Scientist: The site has a phenylalanine midway along a strand of the target, a UTRA domain-containing protein from Neptunomonas. Here is the target: MQKNVTAKQVVRHLQSAIKLGQLDSGDKLPSERVLSEQLGTTRVTIREALKTLESDGLIFRSNRRGWFVNTRRISYNPSRSGFYMDYVAEQGFVPFSKQLSFEQVSANAELASIFGIDEGTPIARLSRIRGVDGRPVYVETIYLNMALLPDILQCDLSRSVSEVVKGHYAFEYAANHFDIRVGTLSDDQAAQLYAPLNFNCLTISRTVKNQHQQVFEYDLEYWRHDVLSLNFSIDQ

And the starting minibinder: MNKEEKKRFKKMKKEFKEDLKELQKDLDNGKSILEILEELIKRYKEKVKKFGLEDLPFTTKVTFQSGKDSIKLTVDNK

Modelled complex:
């Protein structure tokens, strides 16, 4: 008599294998066919279980190469961490950045309110995908007040916006207001990050004032929920 | 820490677990992570003072780690 192996049972089996170290961080999982044979169930059931594990952040899909056990999380402290390229490298990751666009746009009502400018005012928008070890982990959009940062569109911001703003424009990042929440990746963001539709994200926004109390930068970051830990220290 | 200080530390952590449950519920109900962190620090320092531990050298690490349906808040002391 054949027992009916459910997707929930497959999920529990693979969770245990990861917890007990039978599948280590970064390991490639067996193919769907092999798992189906090993666990005595259909490939449809295996696929359902793998999507649940992906949603839970235990595994990820690597661009047509199959399924992998998720790796350790990037640690981030908004109060202490430097810019992306440095703080991930300090943790032993190999960072990359892929610029999507850098162009002038018209401020909508929300951006106009944030910057204290009129709706329709030209501002700069930088959009990019960033990642570690060949894996994209977040997308960001950075808005910059062009009136305060003349010729910013001609600058190379690929390494760091703050290095250029501090060095070329002599602005301080004098006040940083962060808002950090759970969200859901848009369809485009999910595609860019090789995530399933409706995948949860950690949204980090930052509004920056210079030493003259002028808002010159507004950042929006959308991180896969399974790659980042926010870590803070309280000293006695 | 001597034995008495370790005993007070253990009692403080046990009592602080109820605060963590409340903060986890607030986080689940949509309060921002930075608001939760601010309240956590306030309550934690009140507990450290209540148990006479404010002069001991330890560091407390607070982690927010997102999952499928919620953010998990954990607190570790060293």
């Amino acid at each position: 008599m054949q027992k009916n192996v459910t997707a929930k049972q497959v999920v529990r089996h693979l969770q245990s294998a990861i917890k007990l170290g039978q599948l280590d961080s970064g390991d490639k999982l067996p193919s769907e066919r092999v798992l189906s044979e090993q666990l005595g169930t259909t490939r449809v059931t295996i696929r359902e279980a793998l999507k649940t594990l992906e949603s839970d952040g235990l595994i990820f899909r690597s661009n047509r190469r199959g399924w992998f056990v998720n790796t350790r999380r990037i640690s981030y402290n908004p109060s202490r961490s430097g810019f992306y390229m440095d703080y991930v490298a300090e943790q032993g990751f190999v960072p990359f950045s892929k610029q999507l666009s850098f162009e002038q746009v018209s401020a909508n009502a929300e951006l106009a309110s944030i910057f204290g400018i009129d709706e329709g005012t030209p501002i700069a928008r930088l959009s990019r995908i960033r990642g570690v070890d060949g894996r994209p982990v977040y997308v960001e959009t950075i808005y910059l007040n062009m009136a305060l940062l003349p010729d910013i569109l001609q600058c190379d911001l690929s390494r760091s916006v703050s290095e250029v703003v501090k060095g070329h424009y002599a602005f301080e990042y004098a006040a940083n207001h962060f808002d950090i929440r759970v969200g859901t990746l848009s369809d485009d963001q999910a595609a860019q990050l090789y995530a399933p539709l409706n995948f949860n994200c950690l949204t980090i926004s930052r509004t920056v004032k210079n030493q003259h109390q002028q808002v010159f930068e507004y950042d929006l970051e959308y991180w896969r929920h399974d790659v980042l830990s926010l870590n803070f220290s309280i000293d006695q | 820490m001597n034995k008495e200080e370790k005993k007070r530390f253990k009692k403080m952590k046990k009592e602080f677990k109820e605060d963590l449950k409340e903060l986890q519920k607030d986080l689940d109900n949509g309060k921002s992570i930075l608001e939760i962190l601010e309240e956590l620090i306030k309550r934690y320092k009140e507990k450290v003072k209540k148990f006479g531990l404010e002069d001991l050298p330890f560091t407390t690490k607070v982690t927010f780690q997102s999952g499928k349906d919620s953010i998990k808040l954990t607190v570790d002391n060293k």

Colleague: That is target F232, on a strand that pairs with the binder's first strand, beside the binder's second helix. All structures and binding changes here are computed, not measured.

Scientist: K6E/D55N changes a first-helix residue and a loop residue, neither steadily touching the target. Keep, cut, or indifferent?

Colleague: Indifferent; predicted binding is about flat. Both remain out of contact, though binder K68 leaves target D56. The starting design stays.

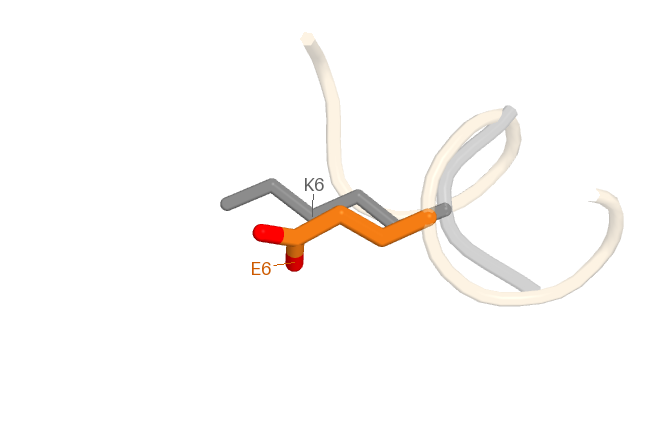
K6E, with no target residue nearby; close-ups show old side chains in gray, new in orange and target residues in blue. Here and below, any dashes link polar atoms that lie close in one sampled model; the text counts only contacts that most of the models share.

Scientist: Second-helix L37 and I41 rest on target F232 and I234. True or false: L37I/I41L would favor binding.

Colleague: False; it is predicted to disfavor binding, and no reliable pose emerges. Both swaps merely move a branch, so shape may matter here.

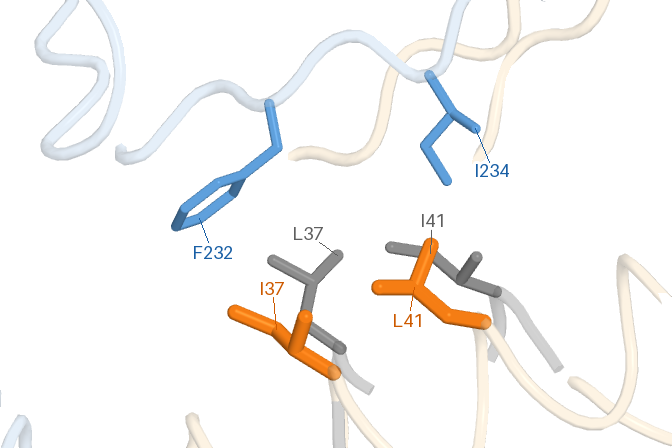
L37I/I41L beside target F232 and I234.

Scientist: First-strand F64 pairs backbones with target L230 and lies against L230 and F232. After F64A, is binding more or less avid?

Colleague: Less, the prediction says, with the pose uncertain. Alanine can still make backbone bonds, so the missing ring probably explains it.

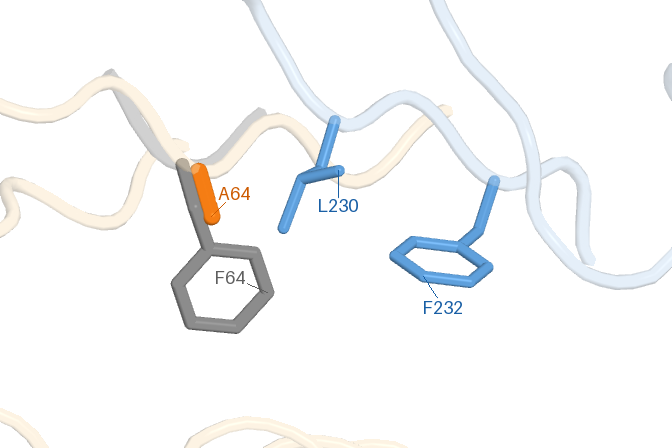
F64A with target L230 and F232.

Scientist: In the second helix, I33 bonds to target I180's backbone and touches I180 and L230, L40 grazes I234, and I41 rests on it. Your call on I33Q/L40Y/I41Y?

Colleague: Cut; modelled binding worsens greatly, without a dependable pose. A polar group in a greasy patch or crowding by tyrosines could be responsible.

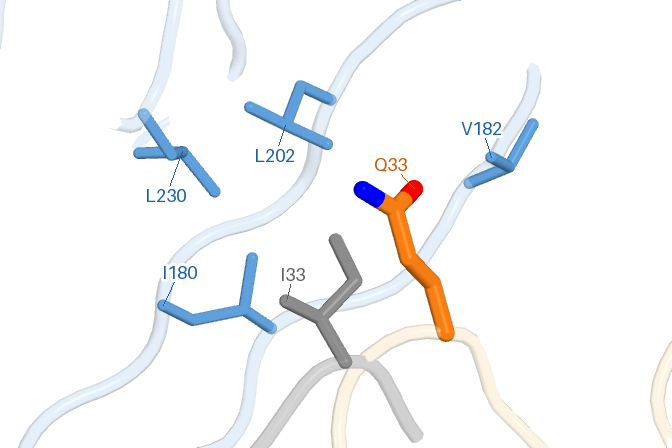
I33Q, overlaid on the earlier pose, with target I180, V182, L202 and L230.

Scientist: Loop residue D69 just brushes target N200. Would D69N favor binding?

Colleague: No; predicted binding hardly moves. N69 has no lasting contact, so that charge seems dispensable. The start remains the best design so far.

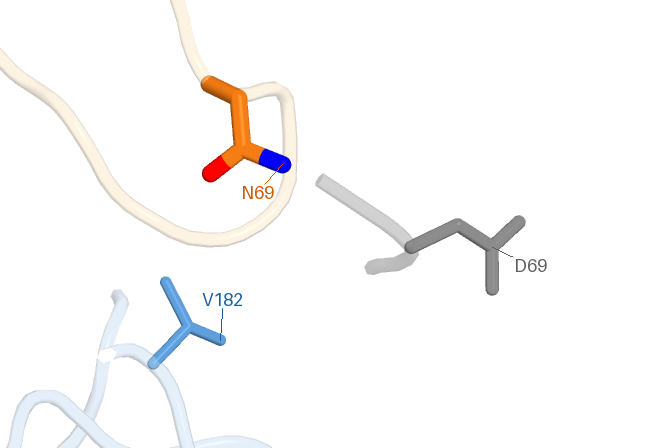
D69N near target V182, with the old binder overlaid on the new pose.

Scientist: On the first strand, V62 pairs with target F232 and touches I234, while T63 hydrogen-bonds to N231. More or less avid after V62M/T63L?

Colleague: Less avid in the model, which cannot place the mutant reliably. Leucine lacks threonine's hydroxyl, and both changes remove the beta-branching that suits strands; either might matter.

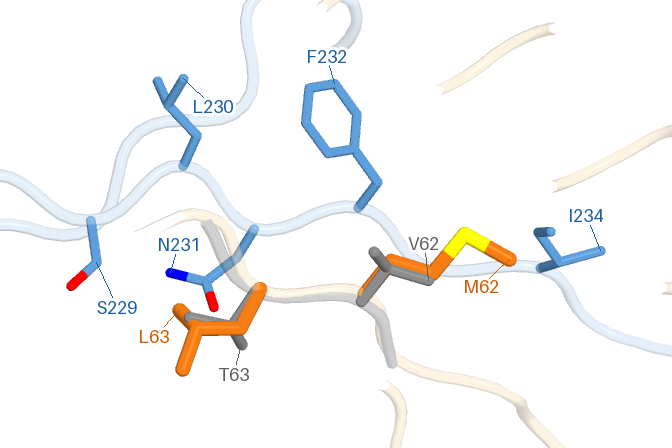
V62M/T63L along target S229 to F232, and I234.

Scientist: F58L/F64D alters loop residue F58, which lies against target Q236 and bonds to its backbone, and the ring over L230 and F232. Keep or cut?

Colleague: Cut; expected binding falls sharply and the pose is unresolved. Burying a charge among hydrophobic side chains is probably costly, though F58L may contribute.

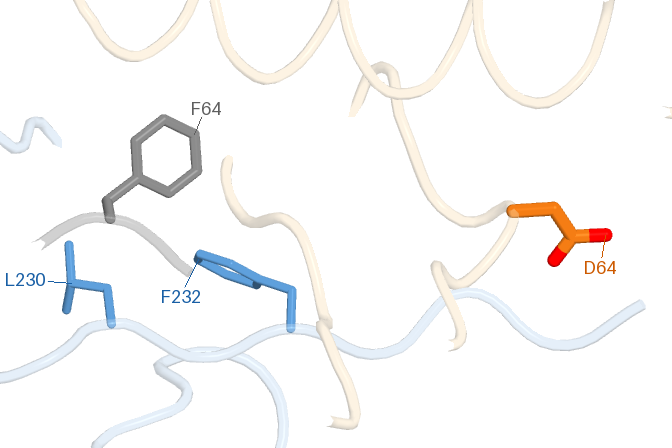
F64D, overlaid on the earlier pose, with target L230 and F232.

Scientist: Helix residue K45 skims target I234, loop residue E54 skims Q236, and V62 pairs with F232. True or false: K45I/E54H/V62L would help.

Colleague: False; predicted binding is far weaker, with no trustworthy pose. Enlarging V62 again accompanies a loss, but other changes cloud both cases.

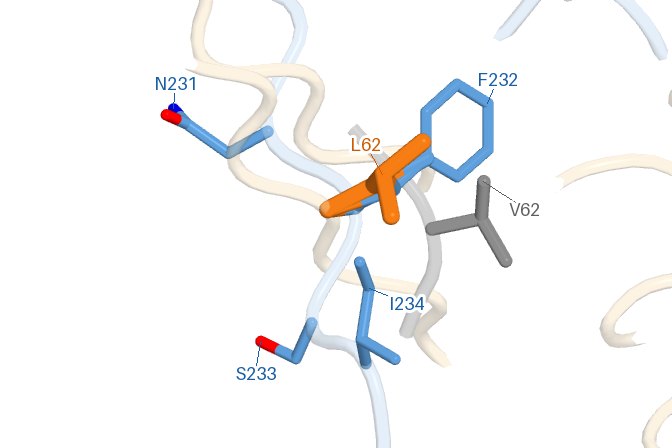
V62L beside target N231, F232, S233 and I234.

Scientist: L40 grazes target I234, binder loop residue L56 grazes Q236, and F64 covers L230 and F232. More or less avid with L40Y/L56D/F64M?

Colleague: Much less, by prediction, and the placement is uncertain. Flexible methionine may replace a flat ring poorly, but it isn't tested alone.

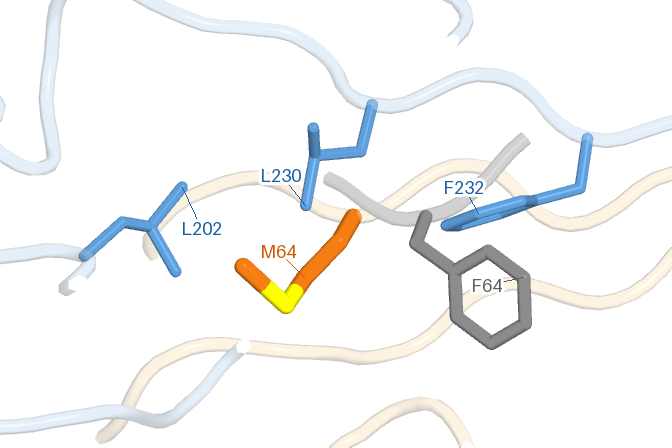
F64M with target L202, L230 and F232.

Scientist: S32, just before the second helix, lightly touches target D179, I180 and R181. Helix residue Y44 and loop residue E54 brush Q236. Your call on S32N/Y44Q/E54D?

Colleague: Keep; predicted binding improves greatly, making this the best design so far. N32 lies against D179 and hydrogen-bonds to I180's backbone, plausibly because its amide reaches farther than serine's hydroxyl. Q44 loses contact, D54 still brushes Q236, and binder L53 and L56 gain backbone bonds to Q236. No single change can take the credit.

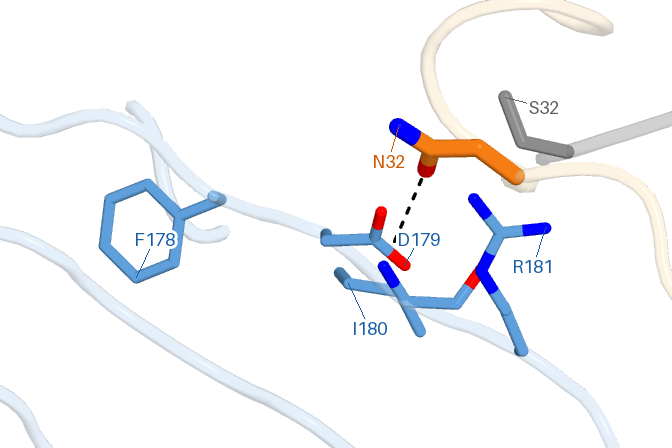
S32N beside target F178, D179, I180 and R181.

Scientist: Binder D55 has no steady contact, and F64 sits on target L230 and F232. True or false: D55F/F64I would improve on that design.

Colleague: False; computed binding drops steeply. F55 finds no partner, while I64 keeps L230 but loses F232, perhaps for lack of reach. Binder V48 and L53 also release Q236, and new backbone bonds to target H225 and N200 apparently don't compensate.

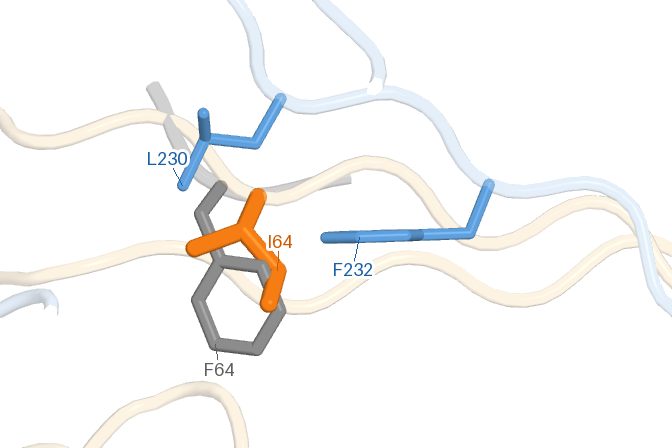
F64I with target L230 and F232.

Scientist: I41 meets target I234, D55 is free, and first-strand Q65 touches target R73 and S229, hydrogen-bonding to the latter. More or less avid after I41M/D55E/Q65A?

Colleague: Far less, the model suggests. M41 retains I234 and E55 stays free, but A65 only skims R73, L228 and S229. The lost hydrogen bond is a suspect, though binder V48 also leaves Q236.

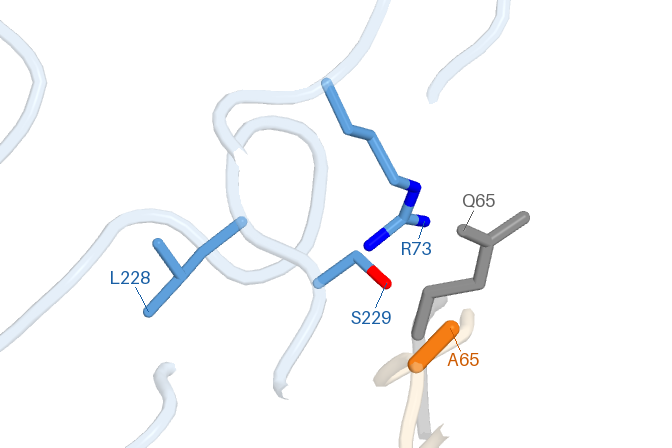
Q65A near target R73, L228 and S229.

Scientist: Second-helix L34 nestles against target F178, I180 and F232. Keep, cut, or indifferent on L34M?

Colleague: Keep; predicted binding improves, so this becomes the best design so far. M34 has the same partners, which leaves the gain unexplained, though a flexible chain may fit better between the rings.

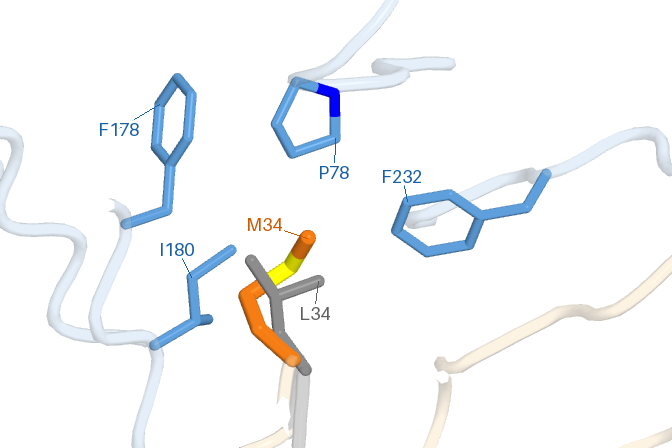
L34M among target P78, F178, I180 and F232.

Scientist: First-strand T60 pairs backbones with target I234, and Q65 leans on R73. True or false: T60E/Q65S would favor binding.

Colleague: False; it is expected to hurt badly, and no firm pose appears. Glutamate suits strands less than threonine does, and serine may be too short to replace glutamine.

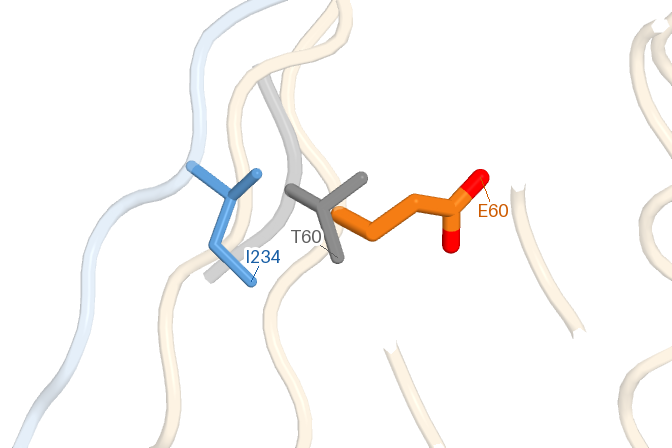
T60E, overlaid on the earlier pose, beside target I234.

Scientist: N32 engages target D179 and I180, loop residue L53 grazes Q236, and F64 covers L230 and F232. More or less avid with N32F/L53R/F64W?

Colleague: Much less, as modelled, with the pose in doubt. Phenylalanine cannot make asparagine's side-chain hydrogen bond, and tryptophan may be too bulky, but the effects are entangled.

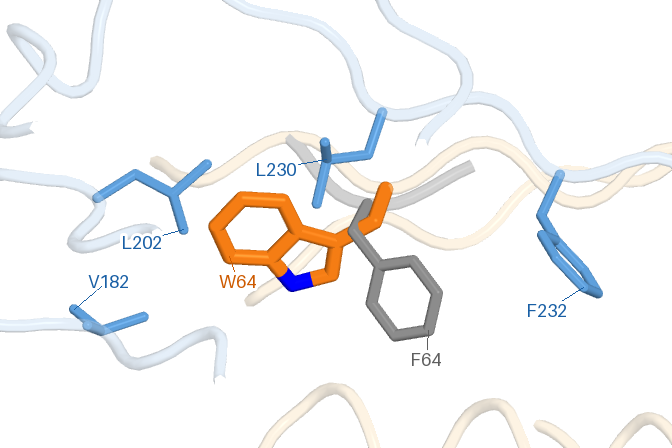
F64W with target V182, L202, L230 and F232.

Scientist: S66 ends the first strand, hydrogen-bonding to target R73 and H225's backbone and touching H225. G67 has no regular contact. Your call on S66A/G67S?

Colleague: Keep; computed binding improves, and this is now the best design so far. A66 gives up the hydroxyl's bonds, keeps its backbone bond to R73, and touches L202 and H225. S67 brushes N200 and H225. A methyl may suit L202 better, or replacing glycine may steady the turn.

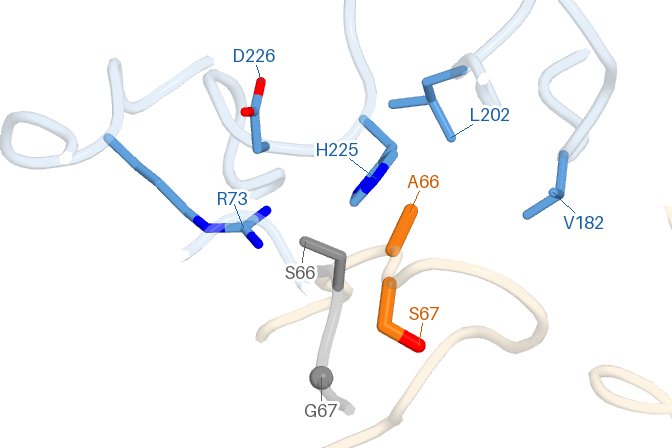
S66A/G67S near target R73, V182, L202, H225 and D226.

Scientist: L37 and I41 still rest on target F232 and I234. True or false: L37Y/I41K would favor binding.

Colleague: False; predicted binding is about unchanged, so it isn't adopted. Y37 spans F232 and I234, K41 touches I234, presumably through its hydrocarbon stem, and binder M34 gains target P78. This pair evidently accepts some larger, more polar side chains.

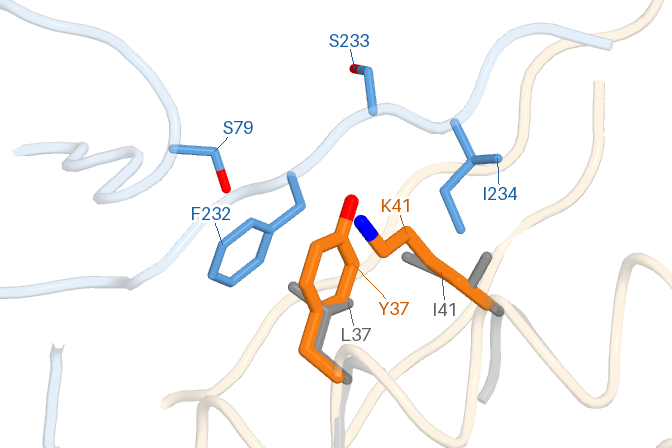
L37Y/I41K beside target S79, F232, S233 and I234.

Scientist: Q65 touches target R73 and S229 and hydrogen-bonds to S229. After Q65V, is binding more or less avid?

Colleague: Less avid, by prediction. V65 keeps R73 but loses S229, suggesting that glutamine's reach and amide matter, as the alanine and serine mutants hinted.

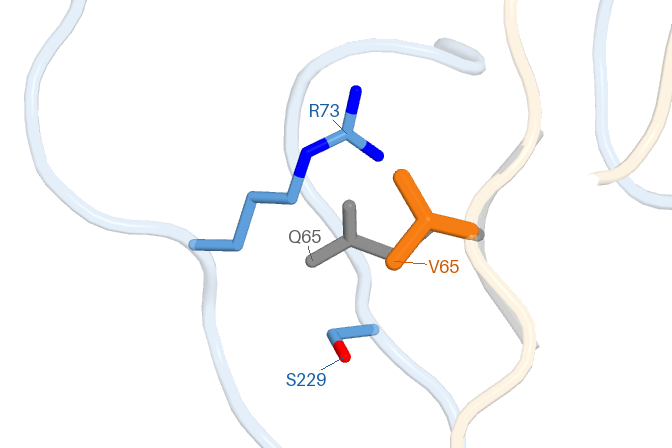
Q65V with target R73 and S229.

Scientist: Which design comes out best overall?

Colleague: The one carrying S32N/L34M/Y44Q/E54D/S66A/G67S, with a confidently modelled interface and far better predicted binding than the start: MNKEEKKRFKKMKKEFKEDLKELQKDLDNGKNIMEILEELIKRQKEKVKKFGLDDLPFTTKVTFQASKDSIKLTVDNK

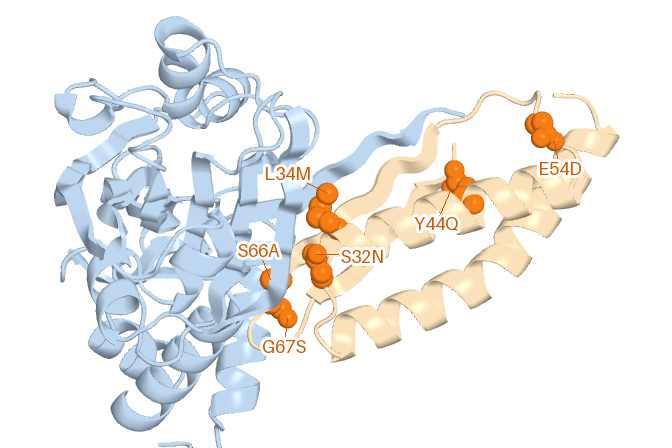
The final complex, with the target pale blue, the binder pale orange and side chains that differ from the start as orange spheres.

Scientist: So what does this target want?

Colleague: The predictions favor a binder strand paired with target L230, F232 and I234, and a helix covering their side chains along with F178 and I180. On that strand, they favor phenylalanine at 64 over L230 and F232, and glutamine at 65 reaching R73 and S229. In the helix, they favor methionine over leucine at 34, while 37 and 41 allow some variety that keeps contact with F232 and I234.

Evidence from combined changes also supports hydrophobic I33, beta-branched T60, V62 and T63, asparagine at 32 bonding to the target's backbone, and small alanine at 66 beside L202. The loop around 54 to 58 holds target Q236 through backbone bonds. The predictions argue against removing the ring at 64, shortening 65, or putting polar groups into the hydrophobic patch, and show no gain from the charge changes tried at the margins.